# Substitutions in a nanobody designed against a HicA family toxin

The target is a HicA family toxin of a type II toxin-antitoxin system from Methanomicrobiales.

Target sequence, possibly one domain of the protein: MGTRKNRAIQRALLKKGFQQHNSKDIKLTLYHNGKKTRIVTWVSHGTKEISDKLIGIMAKQLKIEKSEFEDLVDCALSEQGLIDIYLDRWIQF

Starting nanobody, numbered sequentially along the chain: QLQLVESGGGLVQAGGSMRLSCAASRNFAYDRPGWHRQAPGKQRELVAKIYFTWPDYADSVKGRFTISRDNTKNTVYLQMNSLKVEDTAVYYCAALLASNGKVYWGQGTQVTVSS

In silico complex, binder last:
């Protein structure tokens, strides 16, 4: 529903076990038990808002539903909750 | 490192039953074991998985197959009833480990259902 600020998404993911790697684009990689996983999403640099369409793309990159991505950003879905989704759905990470 | 060894496969008549076993080299009570299968010319597909006592099944096998586990023997079972020719496949035991998010596979066991 509507746009979200790029910085808000970045900060939310950093609180959920993601680490940021800056280059031409911003790469956010999920870490689990101190180790890098294969769960990755990307955002462009800048202060612009992230469109609803791009939120859907980011959710797909994280292998979750769009509503679950929004719950993750809104702190309704915890870091462990995300891991549990992967385990429950047999998603290798 | 987790090792998985399947047993119980073979030839069976359509309408028959067969039980597959998967023995793990160590305790995997907190992990997500399951069974997959690959028919000739098809992609490998999830058949059944289990978390604690909560099973989940592919639609094509619901009501016919039952997954269960015995954590004291580090073993997962697949009871296959009312077998059909289309169930013919190599069946693989697999486990998704909670600690590292990786999948470990057994060697596979052939199940052939003849008409």
């Amino acid at each position: 529903m509507g746009t979200r600020k790029n910085r808000a998404i970045q900060r939310a993911l950093l609180k959920k076990g993601f680490q940021q790697h800056n280059s031409k684009d911003i790469k956010l990689t999920l870490y689990h038990n101190g180790k890098k996983t294969r769960i990755v999403t990307w955002v462009s640099h800048g202060t612009k808002e992230i469109s609803d369409k791009l939120i859907g793309i980011m959710a797909k990159q994280l292998k979750i539903e769009k509503s679950e991505f929004e719950d993750l950003v809104d702190c309704a879905l915890s870091e462990q909750g995300l891991i549990d989704i992967y385990l429950d759905r047999w998603i290798q990470f | 490192q987790l090792q998985l060894v399947e047993s119980g496969g073979g030839l069976v008549q359509a309408g028959g039953s067969m039980r597959l076993s998967c023995a793990a080299s160590r305790n995997f009570a907190y992990d997500r074991p399951g069974w997959h299968r690959q028919a000739p010319g098809k992609q490998r597909e999830l058949v059944a998985k289990i978390y604690f006592t909560w099973p989940d099944y592919a639609d094509s096998v619901k009501g016919r197959f039952t997954i269960s586990r015995d954590n004291t023997k580090n073993t997962v079972y697949l009871q296959m009833n009312s077998l059909k020719v289309e169930d013919t496949a190599v069946y693989y035991c697999a486990a998704l480990l909670a600690s590292n998010g990786k999948v470990y596979w057994g060697q596979g066991t052939q199940v052939t259902v003849s008409s």

Nothing here is measured in a laboratory: the structures are computed, and each effect is judged from the predicted interface.

## Pro33→Val and Ala95→Trp

Made in the starting nanobody, which is the initial reference, Pro33→Val in CDR1 and Ala95→Trp in CDR3 are together predicted to impair binding. Binder Pro33 has no stable target contact, while Ala95 grazes target Trp90. The mutant cannot be placed reliably on the target. Crowding by the new indole is plausible, but the two effects cannot be separated.

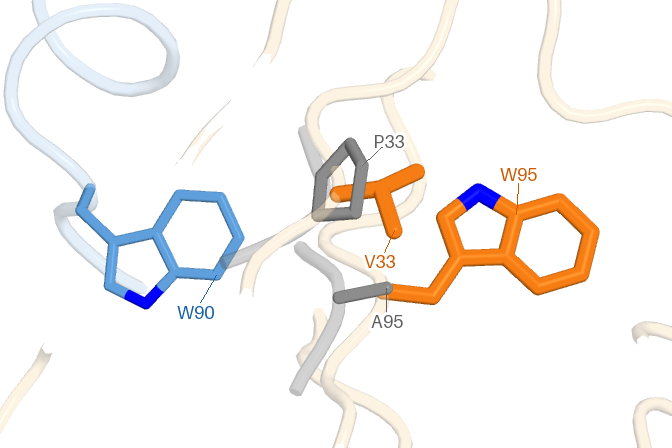
Binder Ala95→Trp and Pro33→Val near target Trp90, with old side chains gray, new ones orange and target residues blue. Throughout, dashed lines are the polar contacts of just the one model drawn; only those that persist from model to model count as bonds in the text.

## Pro33→Leu

Pro33→Leu is predicted to be helpful and becomes part of the reference. Unlike proline, the leucine just reaches target Trp90, although binder Arg32 loses its hydrogen bond to the backbone of target Leu87. So light a contact hardly explains the gain, and releasing proline's constraint on the CDR1 backbone may contribute.

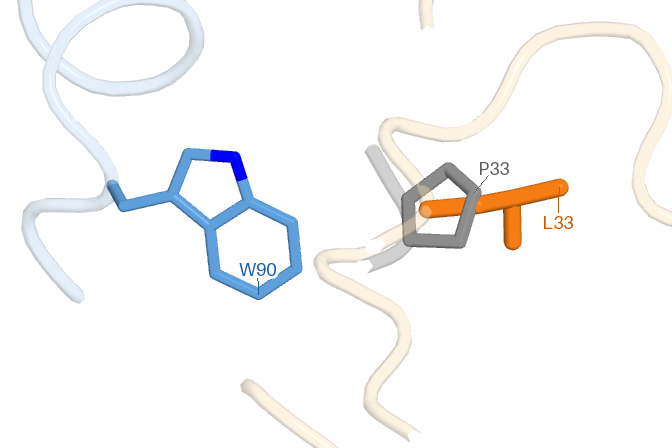
Binder Pro33→Leu beside target Trp90.

## Ala95→Tyr

With Ala95→Tyr, predicted affinity decreases sharply. The alanine only brushes target Trp90, and with tyrosine no dependable binding mode emerges. Because this substitution is made alone, it suggests that the site accommodates a methyl group but lacks room for an aromatic ring. Alanine stays.

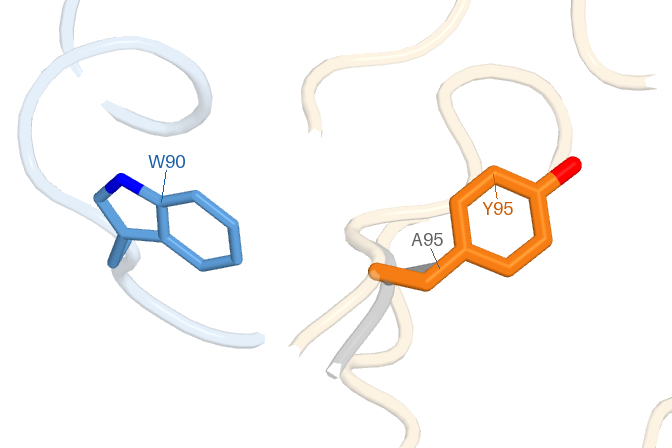
Binder Ala95→Tyr beside target Trp90.

## Leu97→Phe

Leu97→Phe in CDR3 is predicted to be very harmful and is discarded. The leucine makes marginal contact with target Leu87, while the mutant's placement is uncertain. That contact does not account for the size of the effect; the rigid ring may instead disturb the shape of the loop.

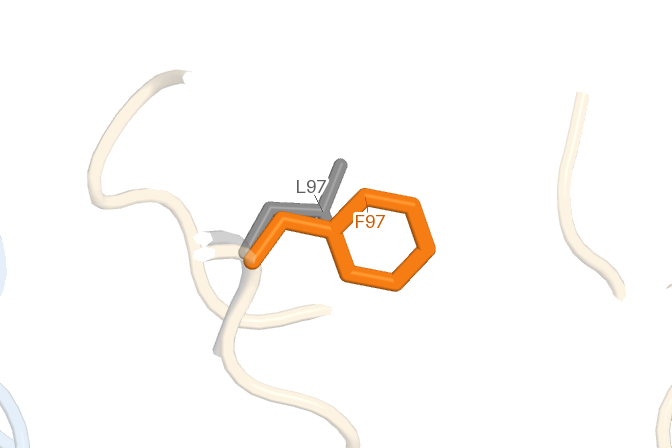
Binder Leu97→Phe, with no target residue near enough to be drawn.

## Arg32→Lys and Val103→Thr

Combining Arg32→Lys with Val103→Thr is predicted to impair binding. In the reference, binder Arg32 lies against target Leu87 and Trp90 and forms a salt bridge with Asp88, while binder Val103 rests on target Trp90 and Gln92. Lysine preserves charge and threonine roughly preserves shape, yet the mutant yields no reliable complex. Neither is kept.

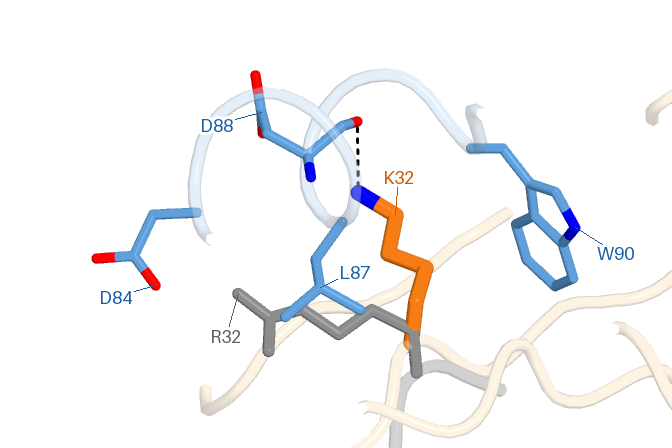
Binder Arg32→Lys among target Asp84, Leu87, Asp88 and Trp90.

## Asn100→Leu

Asn100→Leu is predicted to impair binding severely, so asparagine remains. It touches target Phe93 only lightly, and the mutant's contacts cannot be assigned. Asparagine readily adopts turn conformations that are less favorable for leucine, so the loss may reflect CDR3 geometry.

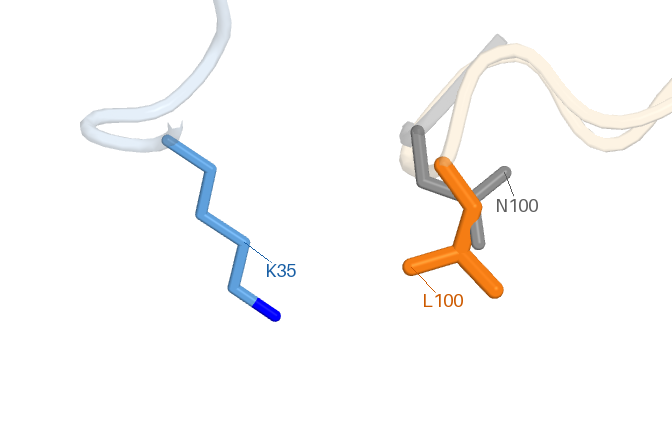
Binder Asn100→Leu near target Lys35.

## Val103→Thr

On its own, Val103→Thr is predicted to be harmful and is not retained. Valine's packing against target Trp90 and Gln92 gives way to an uncertain binding mode. Threonine exchanges a methyl for a hydroxyl, which probably suits the largely nonpolar indole less well. This substitution could explain the earlier paired loss, leaving the effect of binder Lys32 unresolved.

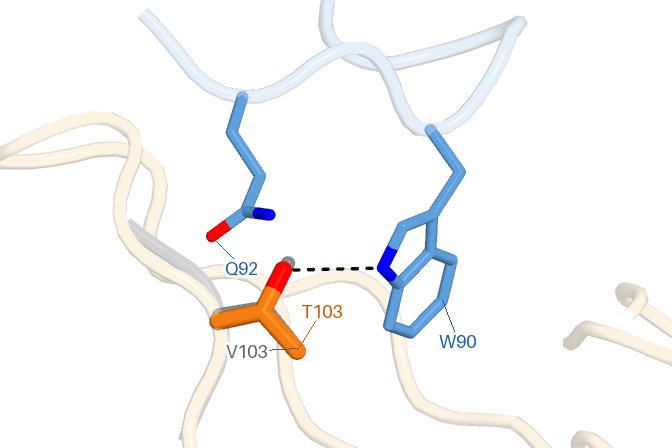
Binder Val103→Thr beside target Trp90 and Gln92.

## Phe52→Lys and Lys102→Glu

Predicted affinity increases with Phe52→Lys in CDR2 and Lys102→Glu in CDR3, and both enter the reference. Binder Lys102 merely grazes target Gln92, whereas glutamate hydrogen-bonds to it and forms a salt bridge with target Arg38. Binder position 52 has no persistent contact before or after. Charge complementarity with the arginine is the likelier explanation, although neither substitution is tested alone.

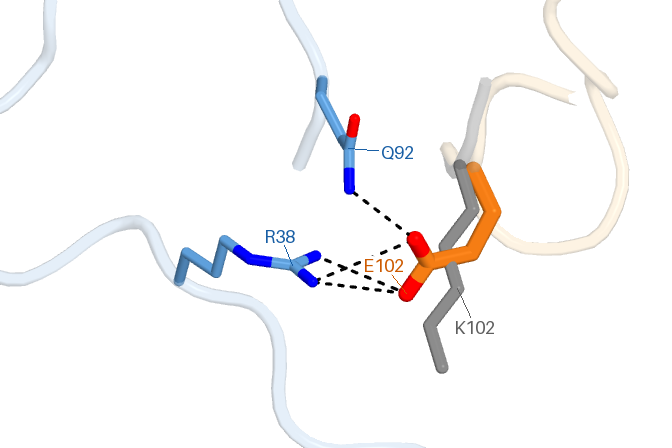
Binder Lys102→Glu with target Arg38 and Gln92.

## Leu33→Val and Gly101→Ile

The pair Leu33→Val and Gly101→Ile is predicted to be strongly harmful and is dropped. Binder Leu33 skims target Trp90, and binder Gly101 shares a backbone-to-backbone hydrogen bond with target Phe93. The mutant has no trustworthy placement. A branched side chain replacing glycine could keep the backbones apart, though the valine may also contribute.

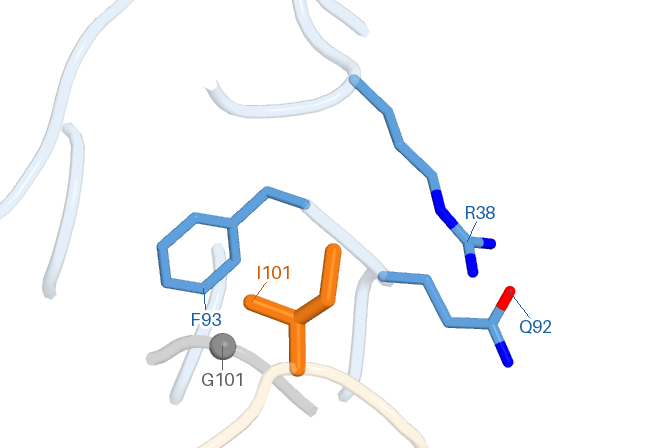
Binder Gly101→Ile with target Arg38, Gln92 and Phe93.

## Ala94→Tyr and Ala95→Ile

When Ala94→Tyr accompanies Ala95→Ile, predicted affinity decreases greatly. Both binder alanines meet target Trp90, the first closely and the second faintly, and enlarging them leaves the complex poorly defined. As with Ala95→Tyr, the result suggests that space at the base of CDR3 is limited. Both alanines remain.

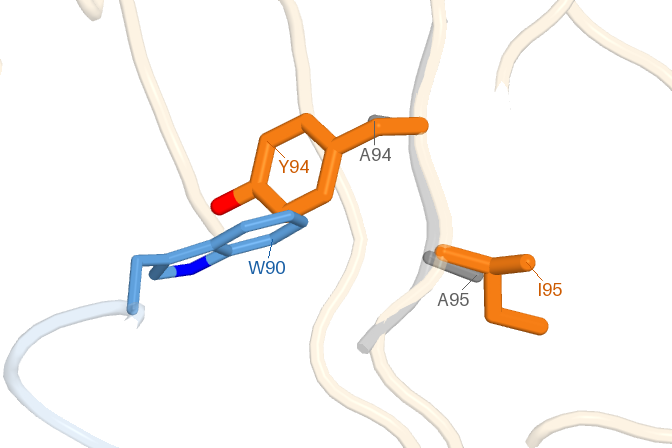
Binder Ala94→Tyr and Ala95→Ile near target Trp90, with the mutant superimposed on the reference pose.

## Ser99→Asn and Gly101→Arg

Ser99→Asn with Gly101→Arg is predicted to impair binding greatly, leaving the reference unchanged. The original binder residues make backbone hydrogen bonds to target Asn33 and Phe93, respectively, whereas the mutant cannot be positioned with confidence. A second large loss involving binder Gly101 points toward a need for glycine, still without isolating it.

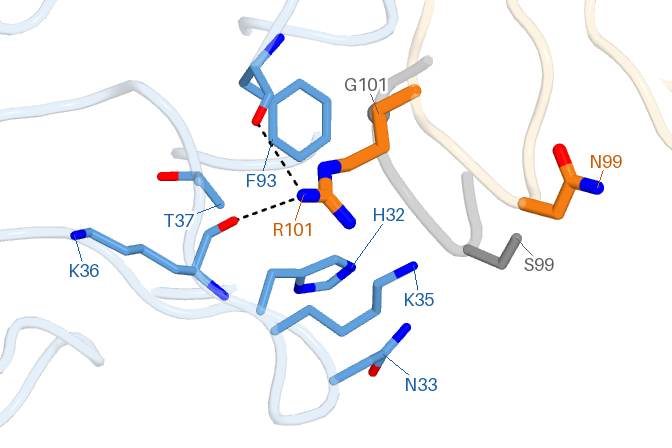
Binder Gly101→Arg and Ser99→Asn with target His32, Asn33, Lys35, Lys36, Thr37 and Phe93.

## Leu33→Met and Ser99→Glu

Together, Leu33→Met and Ser99→Glu are predicted to be harmless, but bring no clear gain and are not adopted. Methionine brushes target Trp90 as leucine does. Binder Glu99 keeps the backbone hydrogen bond to target Asn33 and adds one to His32. A contact made through the backbone can plausibly survive some changes of side chain.

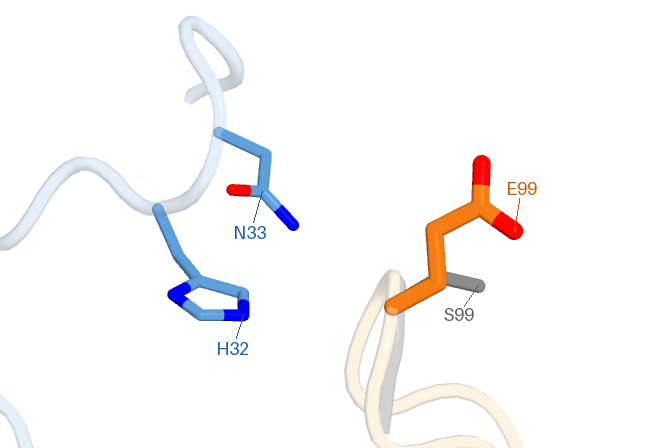
Binder Ser99→Glu beside target His32 and Asn33.

## Leu33→Thr and Ser99→Asn

At the same positions, Leu33→Thr and Ser99→Asn are predicted to be very harmful, and neither is kept. The light contact with target Trp90 and the backbone bond to target Asn33 both persist. Elsewhere, binder Ala98 gains packing against target Leu87, but binder Leu46 and Val103 lose theirs against target Trp90. The pair may therefore act indirectly, loosening the enclosure of that tryptophan.

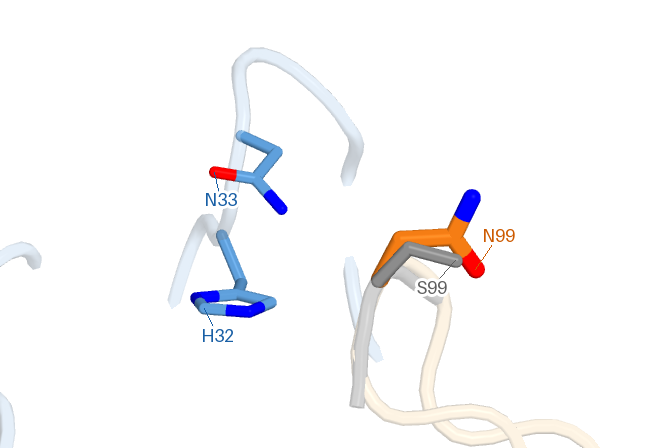
Binder Ser99→Asn beside target His32 and Asn33.

## Arg32→Leu and Ser99→Pro

Predicted affinity decreases steeply with Arg32→Leu and Ser99→Pro, so the reference stands. No reliable complex is obtained. Leucine cannot reproduce the arginine's salt bridge to target Asp88, while proline removes an amide hydrogen and stiffens the backbone where serine bonds to target Asn33. Either change could be responsible.

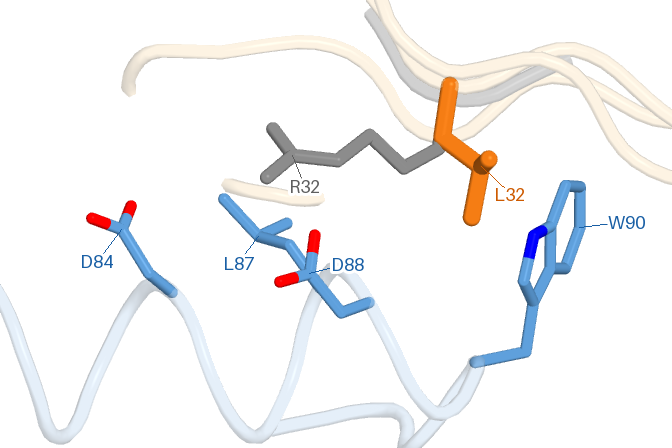
Binder Arg32→Leu, overlaid on the reference pose, with target Asp84, Leu87, Asp88 and Trp90.

## Gly101→Tyr

Gly101→Tyr alone is predicted to impair binding severely, and glycine is retained. The reference's backbone pairing with target Phe93 is replaced by an ill-defined arrangement. Every mutant with a large side chain here fares much worse, suggesting that the pairing depends on glycine's small size or conformational freedom.

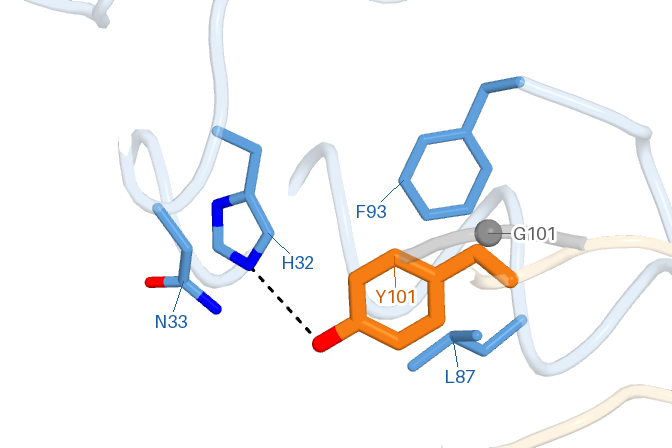
Binder Gly101→Tyr with target His32, Asn33, Leu87 and Phe93.

## Arg32→Ala

Arg32→Ala is predicted to improve binding greatly, and this mutant becomes the reference. Alanine gives up the salt bridge with target Asp88 but still contacts target Leu87 and Trp90. Meanwhile, binder Lys49 gains packing against target Arg89, and binder Tyr51 gains both packing and a hydrogen bond with target Asp84. Removing the long arginine apparently lets CDR2 settle against the target helix, outweighing the lost charge pair. Loss of that salt bridge is thus unlikely, by itself, to explain the earlier Arg32→Leu and Ser99→Pro result.

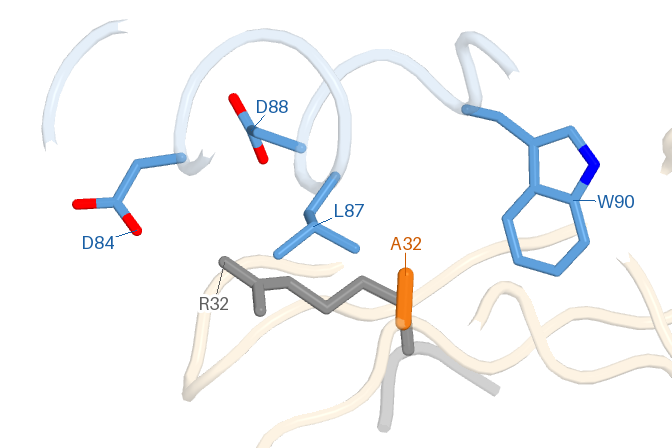
Binder Arg32→Ala among target Asp84, Leu87, Asp88 and Trp90.

## Leu96→Tyr and Asn100→Gly

Leu96→Tyr with Asn100→Gly is predicted to be highly harmful and is set aside. Binder Leu96 nestles among target Leu87, Trp90 and Gln92, while binder Asn100 just reaches target Phe93. The mutant's orientation is uncertain. Tyrosine may overfill the leucine's site, glycine may slacken the loop, or both may occur.

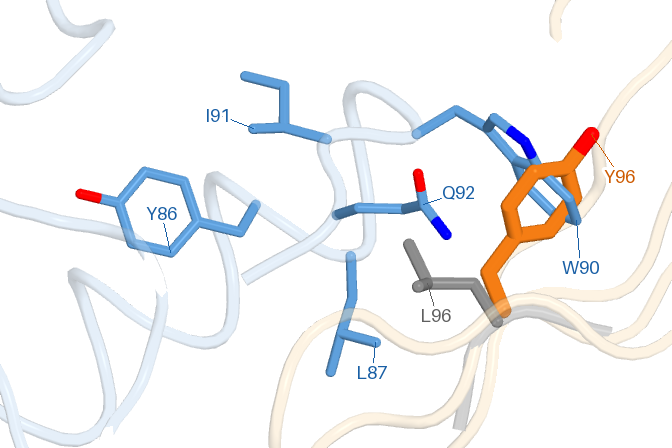
Binder Leu96→Tyr, overlaid on the reference pose, with target Tyr86, Leu87, Trp90, Ile91 and Gln92.

## Tyr30→Gly and Trp54→Asn

Predicted affinity is essentially unchanged by Tyr30→Gly and Trp54→Asn, which are not carried forward. Binder position 30 grazes target Leu87 with either residue, and Asn54 replaces the tryptophan's faint contact with target Asp88 by a hydrogen bond. The tolerated removal of two aromatic side chains suggests that both are peripheral.

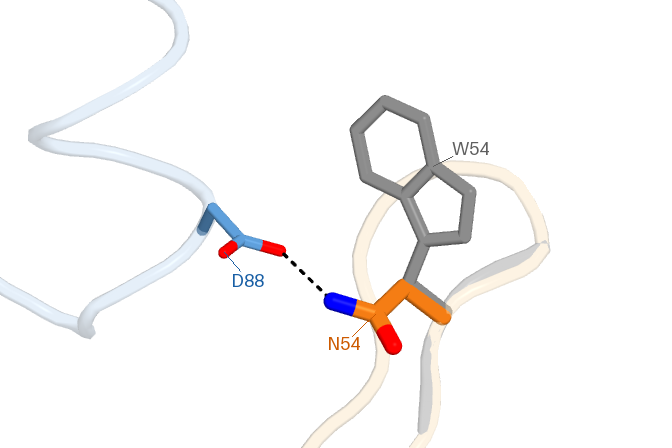
Binder Trp54→Asn beside target Asp88.

## Tyr51→Asn and Asn100→Gln

Tyr51→Asn and Asn100→Gln are jointly predicted to impair binding, and the reference holds. Binder Tyr51 hydrogen-bonds to target Asp84 and lies across Asp84, Leu87 and Asp88; asparagine offers only a hydrogen bond to Asp88. Binder Gln100 keeps a light contact with target Phe93 and adds one with Lys35, while binder Leu46 loses its packing against target Trp90. Reduced coverage of the helix is a plausible cause, though it is not isolated.

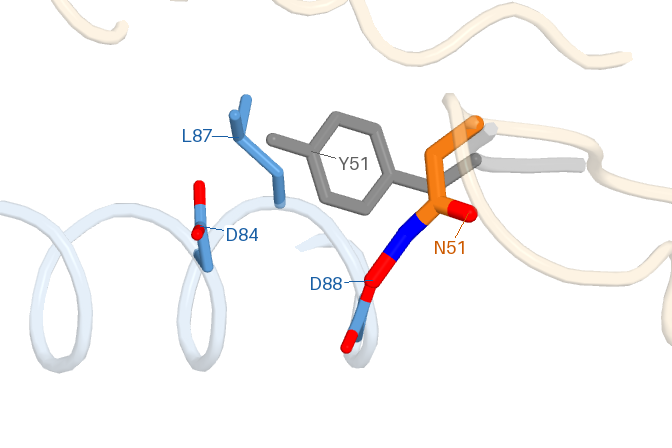
Binder Tyr51→Asn with target Asp84, Leu87 and Asp88.

## The design with Arg32→Ala, Pro33→Leu, Phe52→Lys and Lys102→Glu

The best design of the series carries these four substitutions. Its interface is modelled with confidence, and it is predicted to bind far better than the starting nanobody. In this complex, binder Lys52 also forms a salt bridge with target Asp84.

Final sequence: QLQLVESGGGLVQAGGSMRLSCAASRNFAYDALGWHRQAPGKQRELVAKIYKTWPDYADSVKGRFTISRDNTKNTVYLQMNSLKVEDTAVYYCAALLASNGEVYWGQGTQVTVSS

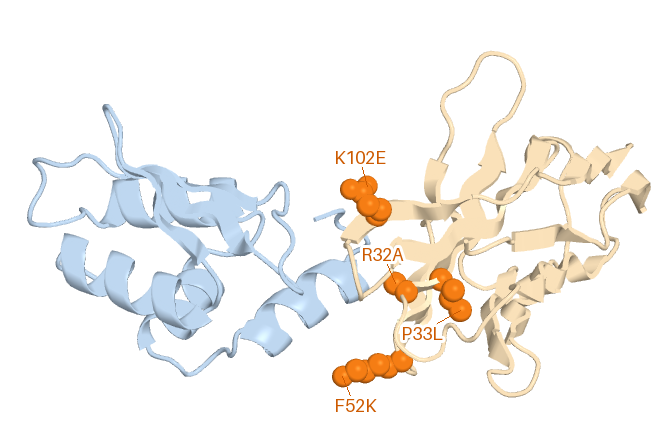
The whole final complex, with the target pale blue, the binder pale orange and side chains that differ from the start shown as orange spheres.

## What the target wants from a binder

The predictions favor a close, largely nonpolar enclosure of target Trp90, formed by binder Ala32, Lys49, Ala94, Leu96 and Val103 together with framework His36 and Leu46. At its edge, binder position 33 does better with leucine than proline, and methionine appears tolerated. Along the target helix, they favor a small residue at binder position 32, even at the cost of a salt bridge, with binder Tyr51 covering target Asp84, Leu87 and Asp88.

The target's loops are engaged through the CDR3 backbone, with binder Ala98, Ser99 and Gly101 bonding to target His32, Asn33 and Phe93, respectively. Complementary charges, favored as a pair, complete the interface: binder Glu102 faces target Arg38, and binder Lys52 faces target Asp84.

Among single substitutions in the binder, the predictions disfavor aromatic rings at positions 95, 97 and 101, leucine at 100 and polar threonine at 103. Evidence against bulk at 94 and 96, valine or threonine at 33, asparagine or proline at 99, and asparagine at 51 comes only from paired substitutions. Overall, the predictions favor preserving the compact residues of CDR3 and leaving room for CDR2 to meet the helix.